# Mutating a minibinder against bacterial peptide deformylase

The starting design is a 71-residue minibinder with a helix, four strands and a closing loop. It lays its strands against bacterial peptide deformylase, the enzyme that removes the formyl group from new proteins.

Target sequence: MALLPILAAPHPVLKKKAREVRDDEFGPDLAKHFEDMAETMYAAPGVGLAAPQVNDPRQILVADPGFEGEDGDDNKGDQLVYMANPVIVSRSKETITWSEACLSVPDYSQDIRRAREIVVRFQDAEGTVFENTYTDFPAVVIQHEMDHLKGITLLERSSRFKRNRYMQRQKKKEMNAAKGKPRRR

Starting design: SRREVLRKVRREIEELEREYGVDIRLLSFRRYDDRYIALLHVRDPDGRQMFLFLIYDENTNEFRLRFFAAI

Backbone model:
């Protein structure tokens, strides 16, 4: 398994819509890529990762929004899911708002309103179709990752003022890191 | 073991709740290499909330916090 470089805003790939995984792309190579993405997610650490974050233009995400249950109730959490071509086929009217953070927007958080419950249709690495219901935290994680597949980061969901303030902070950090380097003539 | 570390994590969570006057939910708990990584949702009395990681290192038996936990 290999660790993949994670792209950070304002990298332009993060703003592009991902393309579908084609029928001829399912199989062992895709399965390996899912495994590399999961390893990258765990090492970071994070609980979700979308392919655009690792410079892959496809509609792919991995998430492990697991919840440690009590002894004898292990059916909650610790379930890594791989999704190709995910589509939300149903959303609850009820919403939940949490302060989300993202591997591609370091040192940043934003209150984001999400559907509390979603039904998602998706494919695994072999192209087998599933349809699952997710609620609460797992639903939030999956919706967060699906935003990346639409070219949407937390910055796009933030006010212009908050986004500009963040971008100025990051620019200042880059300038401070480069302090003292000779200028070319 | 996972069970032993989880008990330590829950004890540490209780201590954090007491020290900072916050409510903490454990949302995820997994092992990676020699570390256990717990995702916590924290809410203060003012209703402010955040995600953070509580990380337990098996080699040092130490906890550390990582803010802005990515989801």
């Amino acid at each position: 398994m290999a660790l993949l470089p994670i792209l950070a805003a304002p990298h332009p790939v993060l703003k592009k819509k991902a393309r579908e995984v084609r029928d001829d792309e399912f199989g062992p190579d895709l399965a390996k890529h899912f495994e590399d993405m999961a390893e990258t997610m765990y090492a970071a650490p994070g609980v979700g990762l979308a392919a655009p974050q690792v410079n892959d233009p496809r509609q792919i995400l991995v998430a492990d929004p697991g919840f440690e249950g009590e002894d004898g109730d292990d059916n909650k959490g610790d379930q890594l899911v791989y999704m190709a071509n995910p589509v939300i086929v149903s959303r609850s009217k009820e919403t939940i708002t949490w302060s989300e953070a993202c591997l591609s927007v370091p040192d940043y958080s934003q209150d984001i309103r999400r559907a509390r419950e979603i039904v998602v249709r998706f494919q695994d690495a072999e192209g087998t179709v599933f349809e699952n219901t997710y609620t609460d935290f797992p639903a939030v994680v999956i919706q967060h990752e699906m935003d990346h597949l639409k070219g949407i980061t937390l910055l796009e969901r933030s006010s212009r003022f908050k986004r500009n303030r963040y971008m100025q902070r990051q620019k200042k950090k880059e300038m401070n890191a480069a302090k003292g380097k000779p200028r070319r003539r | 073991s996972r069970r032993e570390v989880l008990r330590k994590v829950r004890r540490e969570i209780e201590e954090l709740e007491r020290e900072y006057g916050v409510d903490i939910r454990l949302l995820s708990f997994r092992r990676y290499d020699d570390r256990y990584i717990a995702l916590l949702h924290v809410r203060d009395p003012d209703g402010r909330q955040m995600f953070l990681f509580l990380i337990y290192d098996e080699n040092t038996n130490e906890f550390r916090l990582r803010f802005f936990a990515a989801i």

The binder's Leu27, Leu39 and Phe51 gather around the target's Phe137, while its terminal Ala70 and Ile71 form backbone hydrogen bonds with the target's Val47 and Ala101. All structures and outcomes here are computed, not measured. Each step mutates the incumbent, the best design so far.

## Step 1: Leu27→Met, Ala69→Ile

How does this variant bind compared with the incumbent?

Result: Far more weakly, by prediction. The binder shifts, and Met27 trades contact with the target's Trp98 and Phe137 for a backbone hydrogen bond to its Phe67. Ile69, like alanine, only grazes the target. Lost aromatic contact may contribute, and the starting design stays.

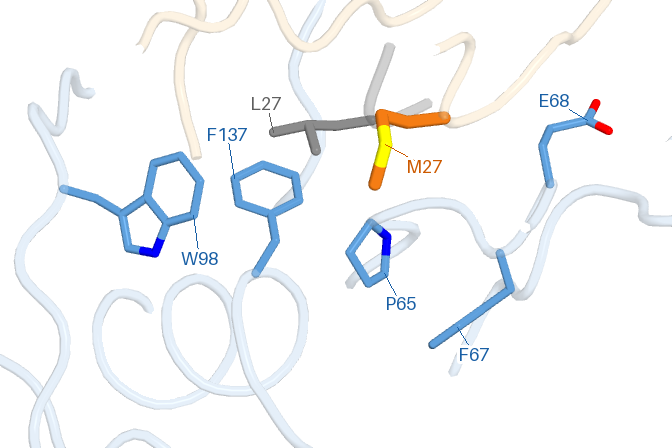
Leu27→Met near the target's Phe67, Trp98 and Phe137, with the old side chain gray, the new one orange and target residues blue. Throughout, dashed lines are the polar contacts of just the one model drawn; a bond that most other predictions lack is treated as absent in the text.

## Step 2: Leu39→Lys, Phe51→Ser

Would these mutations give a firmer hold?

Result: No, a far looser one is predicted, with no reliable placement. Both original side chains touch the target's Phe137, and Leu39 also meets its Val47. A charge against this greasy surface is plausibly costly, though neither mutation is tested alone.

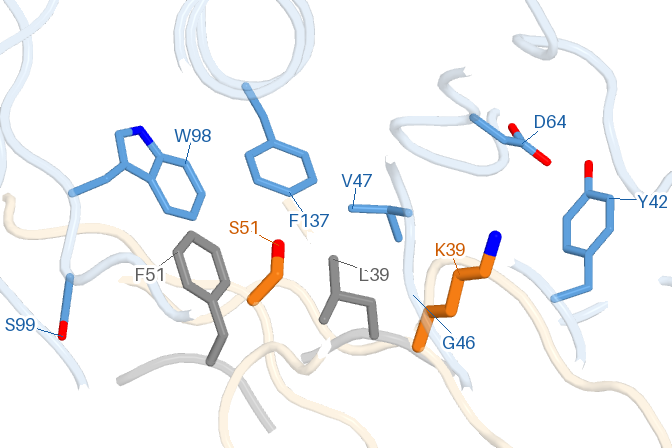
Leu39→Lys and Phe51→Ser with the target's Val47, Trp98 and Phe137.

## Step 3: Arg10→Gln, Phe51→Tyr, Phe53→Val

Were the binder to carry these, how would it fare?

Result: Likely far worse, and its position becomes uncertain. Arg10 has no lasting target contact, but Phe51 lies against the target's Trp98 and Phe53 covers its Pro45 and Gly46. Adding a hydroxyl to one ring and removing the other may spoil that fit.

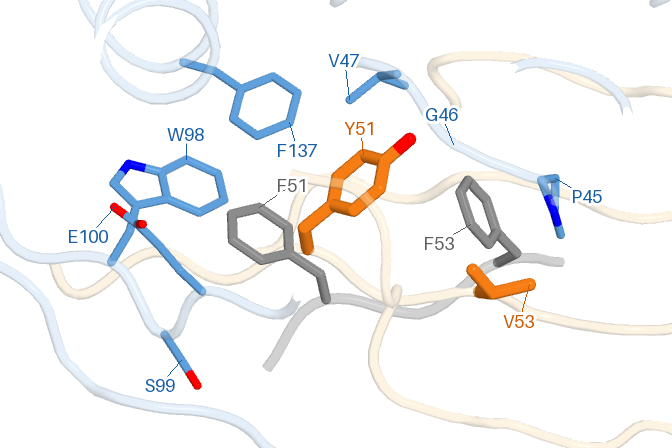
Phe51→Tyr and Phe53→Val with the target's Pro45, Gly46 and Trp98.

## Step 4: Ser28→Ala, Tyr32→Ala, Phe68→Met

How does this variant's binding compare with the incumbent's?

Result: It is predicted to be far weaker. Ala28 cannot keep serine's hydrogen bond to the target's Gly66 backbone, and Ala32 gives up tyrosine's contacts with the target's Glu39, Tyr42 and Ala43. Met68 keeps the target's Tyr108 and Ser109 but loses Asp107. These losses probably add up.

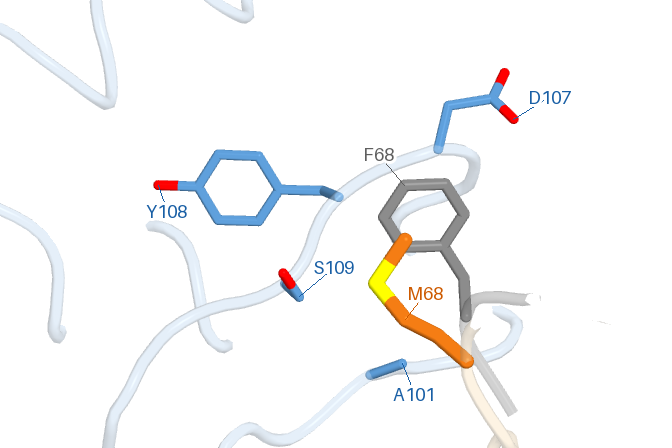
Phe68→Met beside the target's Asp107, Tyr108 and Ser109.

## Step 5: Arg10→Phe, Leu27→Phe, Ala69→Ile

Would the binder grip more firmly with these?

Result: No, far less firmly in the prediction, which finds no dependable arrangement. Of the replaced residues, only Leu27 makes substantial contact, with the target's Trp98 and Phe137. A ring may fit poorly there, but Ile69, shared with step 1, is also suspect.

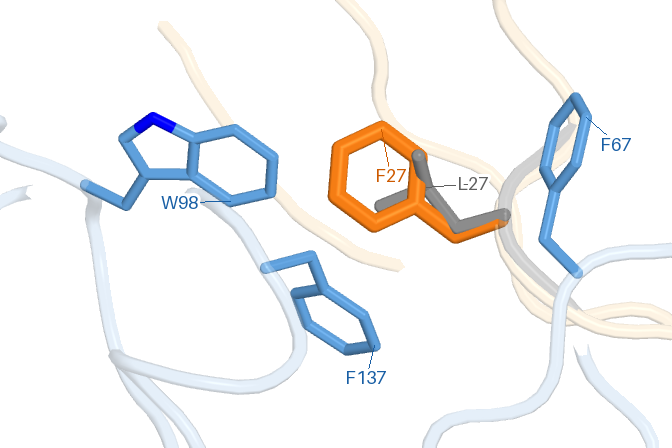
Leu27→Phe, laid onto the earlier design's pose, near the target's Trp98 and Phe137.

## Step 6: Arg30→Glu, Ala69→Leu

How would a binder carrying this pair fare?

Result: Likely far worse, with its docking unresolved. Arg30 rests on the target's Tyr42 and hydrogen-bonds to its Gly46 backbone. Glutamate reverses the charge near an acidic target loop, and Leu69 may crowd the binder's tail; either could be responsible.

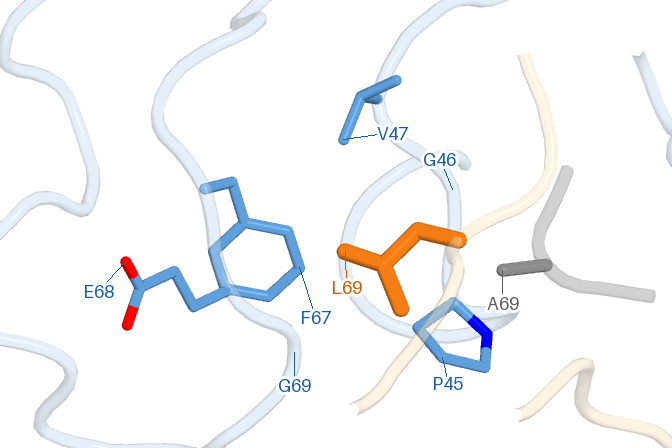
Ala69→Leu with the target's Pro45, Val47 and Phe67.

## Step 7: Arg3→Lys, Phe29→Ser, Leu39→Glu

How tightly does this variant bind relative to the incumbent?

Result: Far less tightly, the prediction suggests, and no placement is trustworthy. In the incumbent, Arg3 pairs with the target's Asp71 and Phe29 only skims the surface. Glu39, like Lys39 earlier, brings charge to the target's Val47 and Phe137, which seem to need a nonpolar partner.

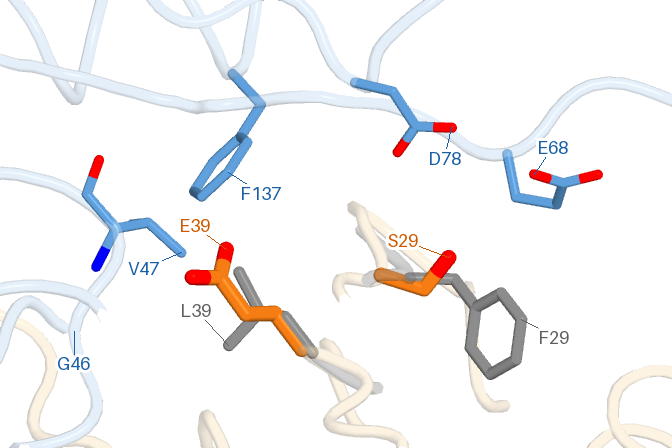
Leu39→Glu and Phe29→Ser, laid onto the earlier design's pose, with the target's Val47, Glu68 and Phe137.

## Step 8: Arg3→Leu, Arg30→Asn, Ala70→Ile

Would these mutations strengthen the hold?

Result: No, the predicted hold is far weaker and the binding position unclear. Both arginines' contacts are at stake, but Ala70 also nestles against the target's Cys102 and Leu103, where branched isoleucine may be too bulky.

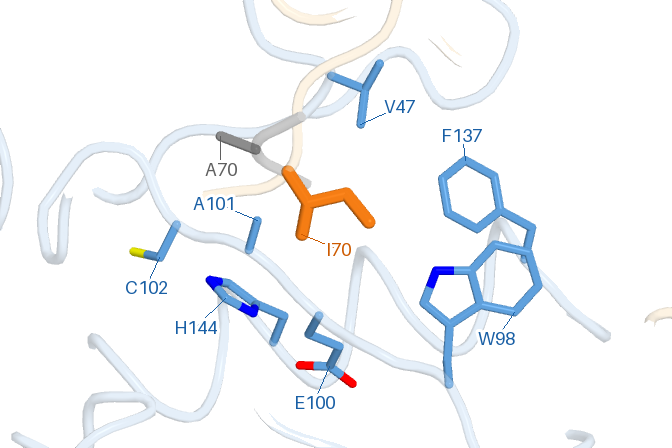
Ala70→Ile among the target's Val47, Ala101 and Cys102.

## Step 9: Tyr32→Thr, Ile37→Leu

With this pair, how would the binder fare?

Result: Likely worse. Leu37 preserves contact with the target's Pro45, but Thr32 loses the hydrogen bond to the target's Glu39 and scarcely reaches its Tyr42. Reduced coverage of that helix may explain the decline.

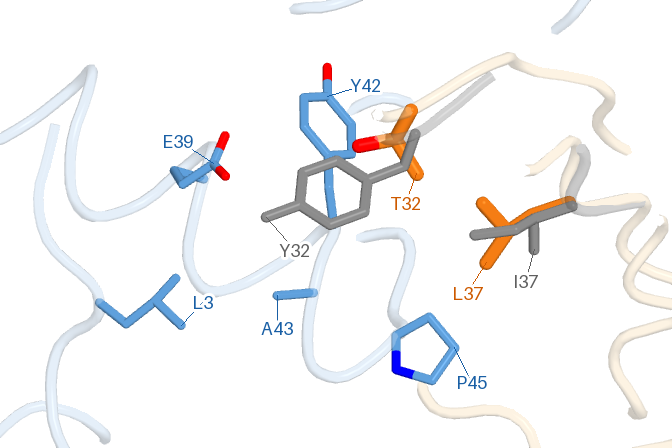
Tyr32→Thr and Ile37→Leu beside the target's Glu39, Tyr42 and Pro45.

## Step 10: Leu27→Tyr, Tyr32→Phe, Ala70→Val

How does this variant bind next to the incumbent?

Result: Far more weakly, as modelled. The binder shifts, and Tyr27 moves to the target's Gly66–Glu68 loop. Phe32 keeps tyrosine's packing without its hydrogen bond. Val70 loses the backbone bond to the target's Val47 and the fit against its Cys102 and Leu103, again suggesting little room for branching.

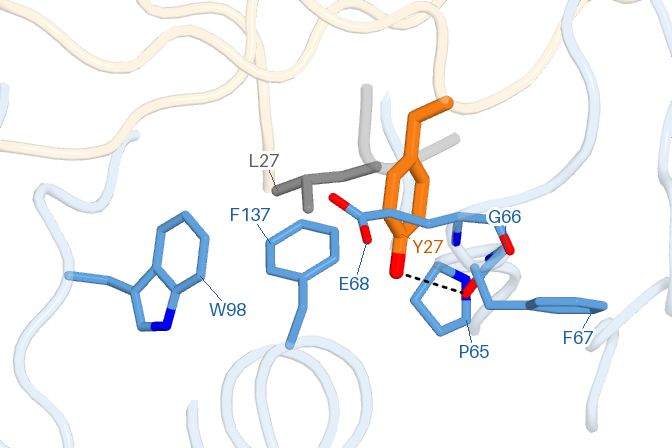
Leu27→Tyr near the target's Gly66, Phe67 and Glu68.

## Step 11: Tyr32→Val, Arg66→Gln, Ile71→Leu

Would the binder hold on more firmly with these?

Result: No, about as firmly as before, by prediction. Val32 retains the target's Tyr42 and Ala43 but loses Glu39, and Gln66 drops a hydrogen bond to the target's Ala44. In a shifted pose, Leu71 adds the target's His144 and Gly48, perhaps compensating. The starting design remains the incumbent.

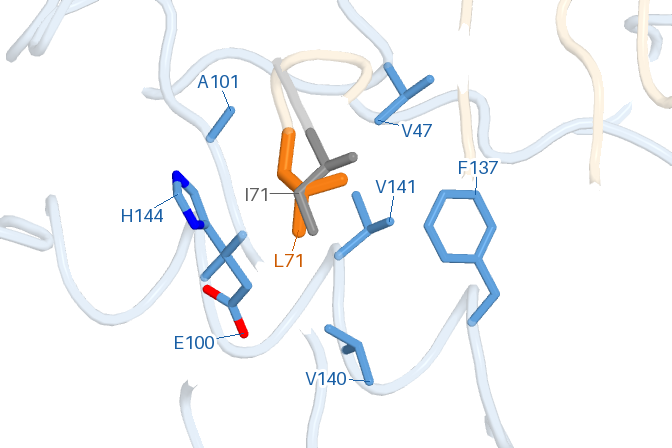
Ile71→Leu among the target's Val47, Phe137 and His144.

## Step 12: Phe51→Ser, Arg66→Lys, Phe68→His

Were these introduced, how would the binder fare?

Result: Likely better, so this becomes the incumbent. Ser51 keeps only the target's Phe137, and Lys66 only its Pro45. As the binder shifts, however, His68 and the backbone of Gln49 hydrogen-bond to the target's Ser99, and Arg48 pairs with its Asp111. These polar links may outweigh the lost packing. Serine's tolerance here points toward Lys39 as the trouble in step 2.

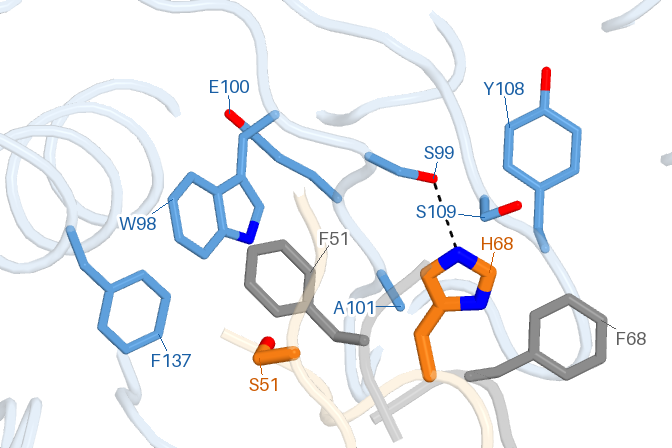
Phe68→His and Phe51→Ser with the target's Trp98, Ser99 and Phe137.

## Step 13: Ser28→Leu, Gln49→Leu, His68→Asn

How does this variant bind compared with the new incumbent?

Result: More weakly, in the prediction. Leu28 settles against the target's Gly66 and Leu49 adds its Ile96, but Asn68 loses histidine's hydrogen bond to the target's Ser99 and contact with its Ser109. That loss may outweigh the extra packing, and the mutations are dropped.

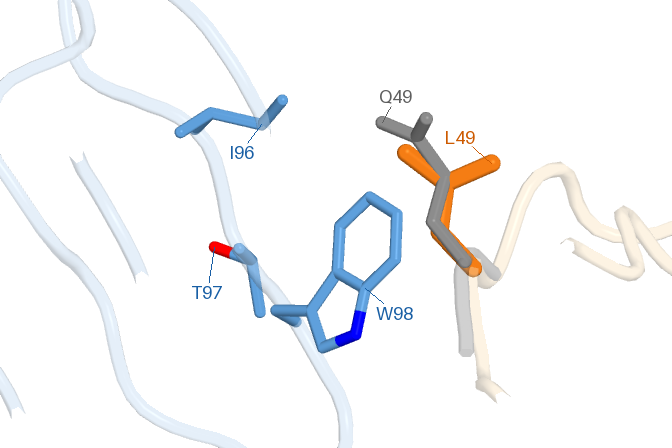
Gln49→Leu beside the target's Ile96, Thr97 and Trp98.

## Step 14: Arg2→Val, Arg31→Tyr, Arg48→Leu

Would these replacements tighten the grip?

Result: No, the predicted grip is about the same, and the incumbent stays. Binder positions 2 and 31 make no lasting contact before or after. Leu48 leans on the target's Ser99 but gives up arginine's hydrogen bond there and its salt bridge to Asp111, so both appear dispensable.

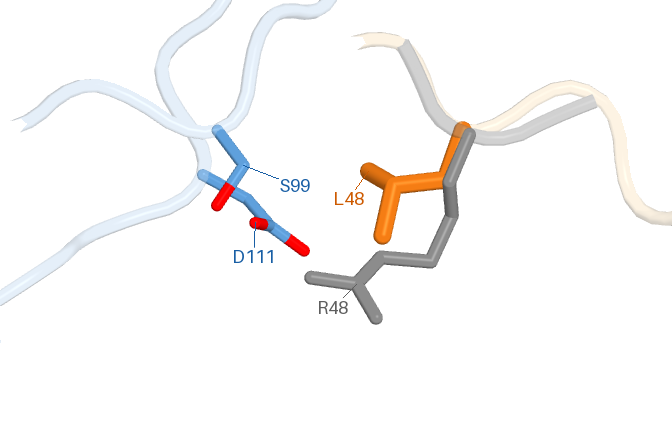
Arg48→Leu with the target's Ser99 and Asp111.

## Step 15: Arg30→Asn, Ser51→Pro, Ala70→Pro

How would the binder fare carrying these?

Result: Likely better, and all are carried forward. Asn30 touches the target's Lys76 instead of its Tyr42. Pro51 regains the target's Trp98 alongside Phe137, while Pro70 preserves alanine's contacts. Compact, rigid rings may supply nonpolar surface and steady the backbone, though no mutation can be credited alone.

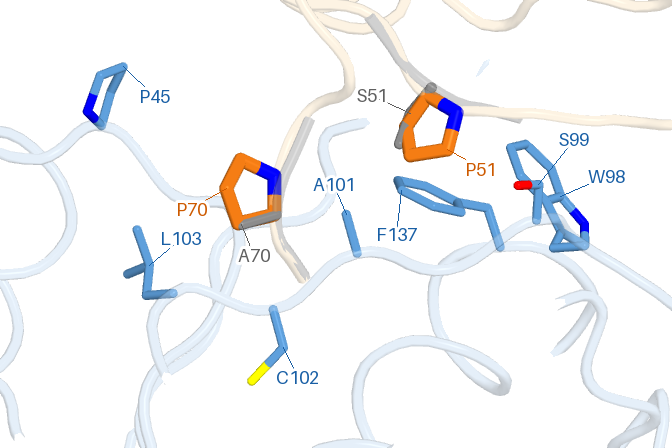
Ala70→Pro and Ser51→Pro with the target's Trp98, Cys102, Leu103 and Phe137.

## Step 16: Ser28→Leu, Asn30→Tyr

How does this variant bind relative to the incumbent?

Result: More tightly, by prediction, and it takes over. Where serine only brushes the surface, Leu28 lies against the target's Asp64, Gly66 and Asn75. Tyr30 keeps the target's Lys76 and reaches its Tyr42, adding a hydrogen bond to that residue's backbone. The larger side chains seem to fill available space, which also suggests Leu28 is not the problem in step 13.

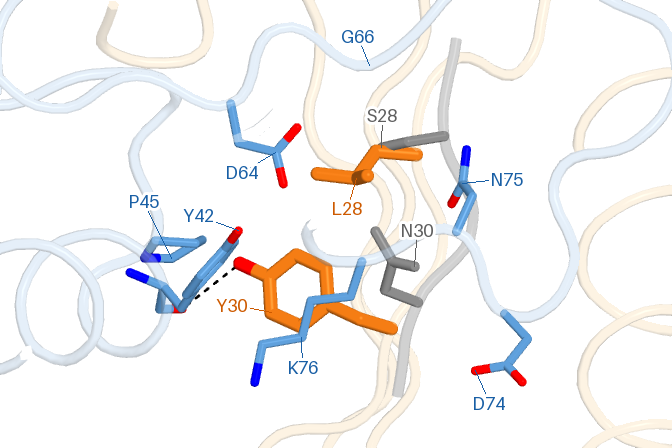
Asn30→Tyr and Ser28→Leu with the target's Tyr42, Asp64, Gly66, Asn75 and Lys76.

## The final design

The step 16 variant is the best overall, with a confidently modelled interface and far better predicted binding than the start. It carries Ser28→Leu, Arg30→Tyr, Phe51→Pro, Arg66→Lys, Phe68→His and Ala70→Pro.

Final sequence: SRREVLRKVRREIEELEREYGVDIRLLLFYRYDDRYIALLHVRDPDGRQMPLFLIYDENTNEFRLKFHAPI

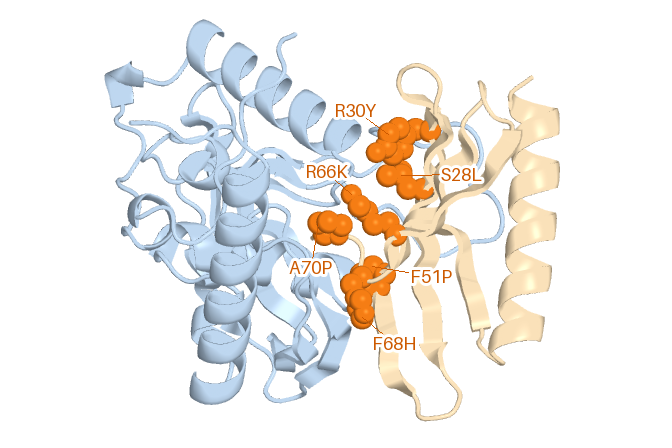
The whole final complex, with the target pale blue, the binder pale orange and side chains that differ from the start as orange spheres.

## What this target wants

The predictions favor nonpolar cover for the target's Pro45, Val47, Trp98 and Phe137, supplied by the binder's Leu27, Ile37, Leu39, Pro51 and Phe53. They also favor a tail hydrogen-bonded through its backbone to the target's Val47, Gly48 and Ala101, with compact proline or alanine at binder position 70 and isoleucine or leucine at 71.

Around this core, the preferred binder has Leu28 against the target's Gly66 and Asn75, Tyr30 and Tyr32 along its Glu39–Ala43 stretch, and His68 and the Gln49 backbone bonding to its Ser99. Salt bridges at the rim appear optional.

The predictions disfavor charge at binder position 39, branching at 70, bulk at 69 and methionine or aromatic rings at 27. Because these mutations always come with others, each warning is an inference.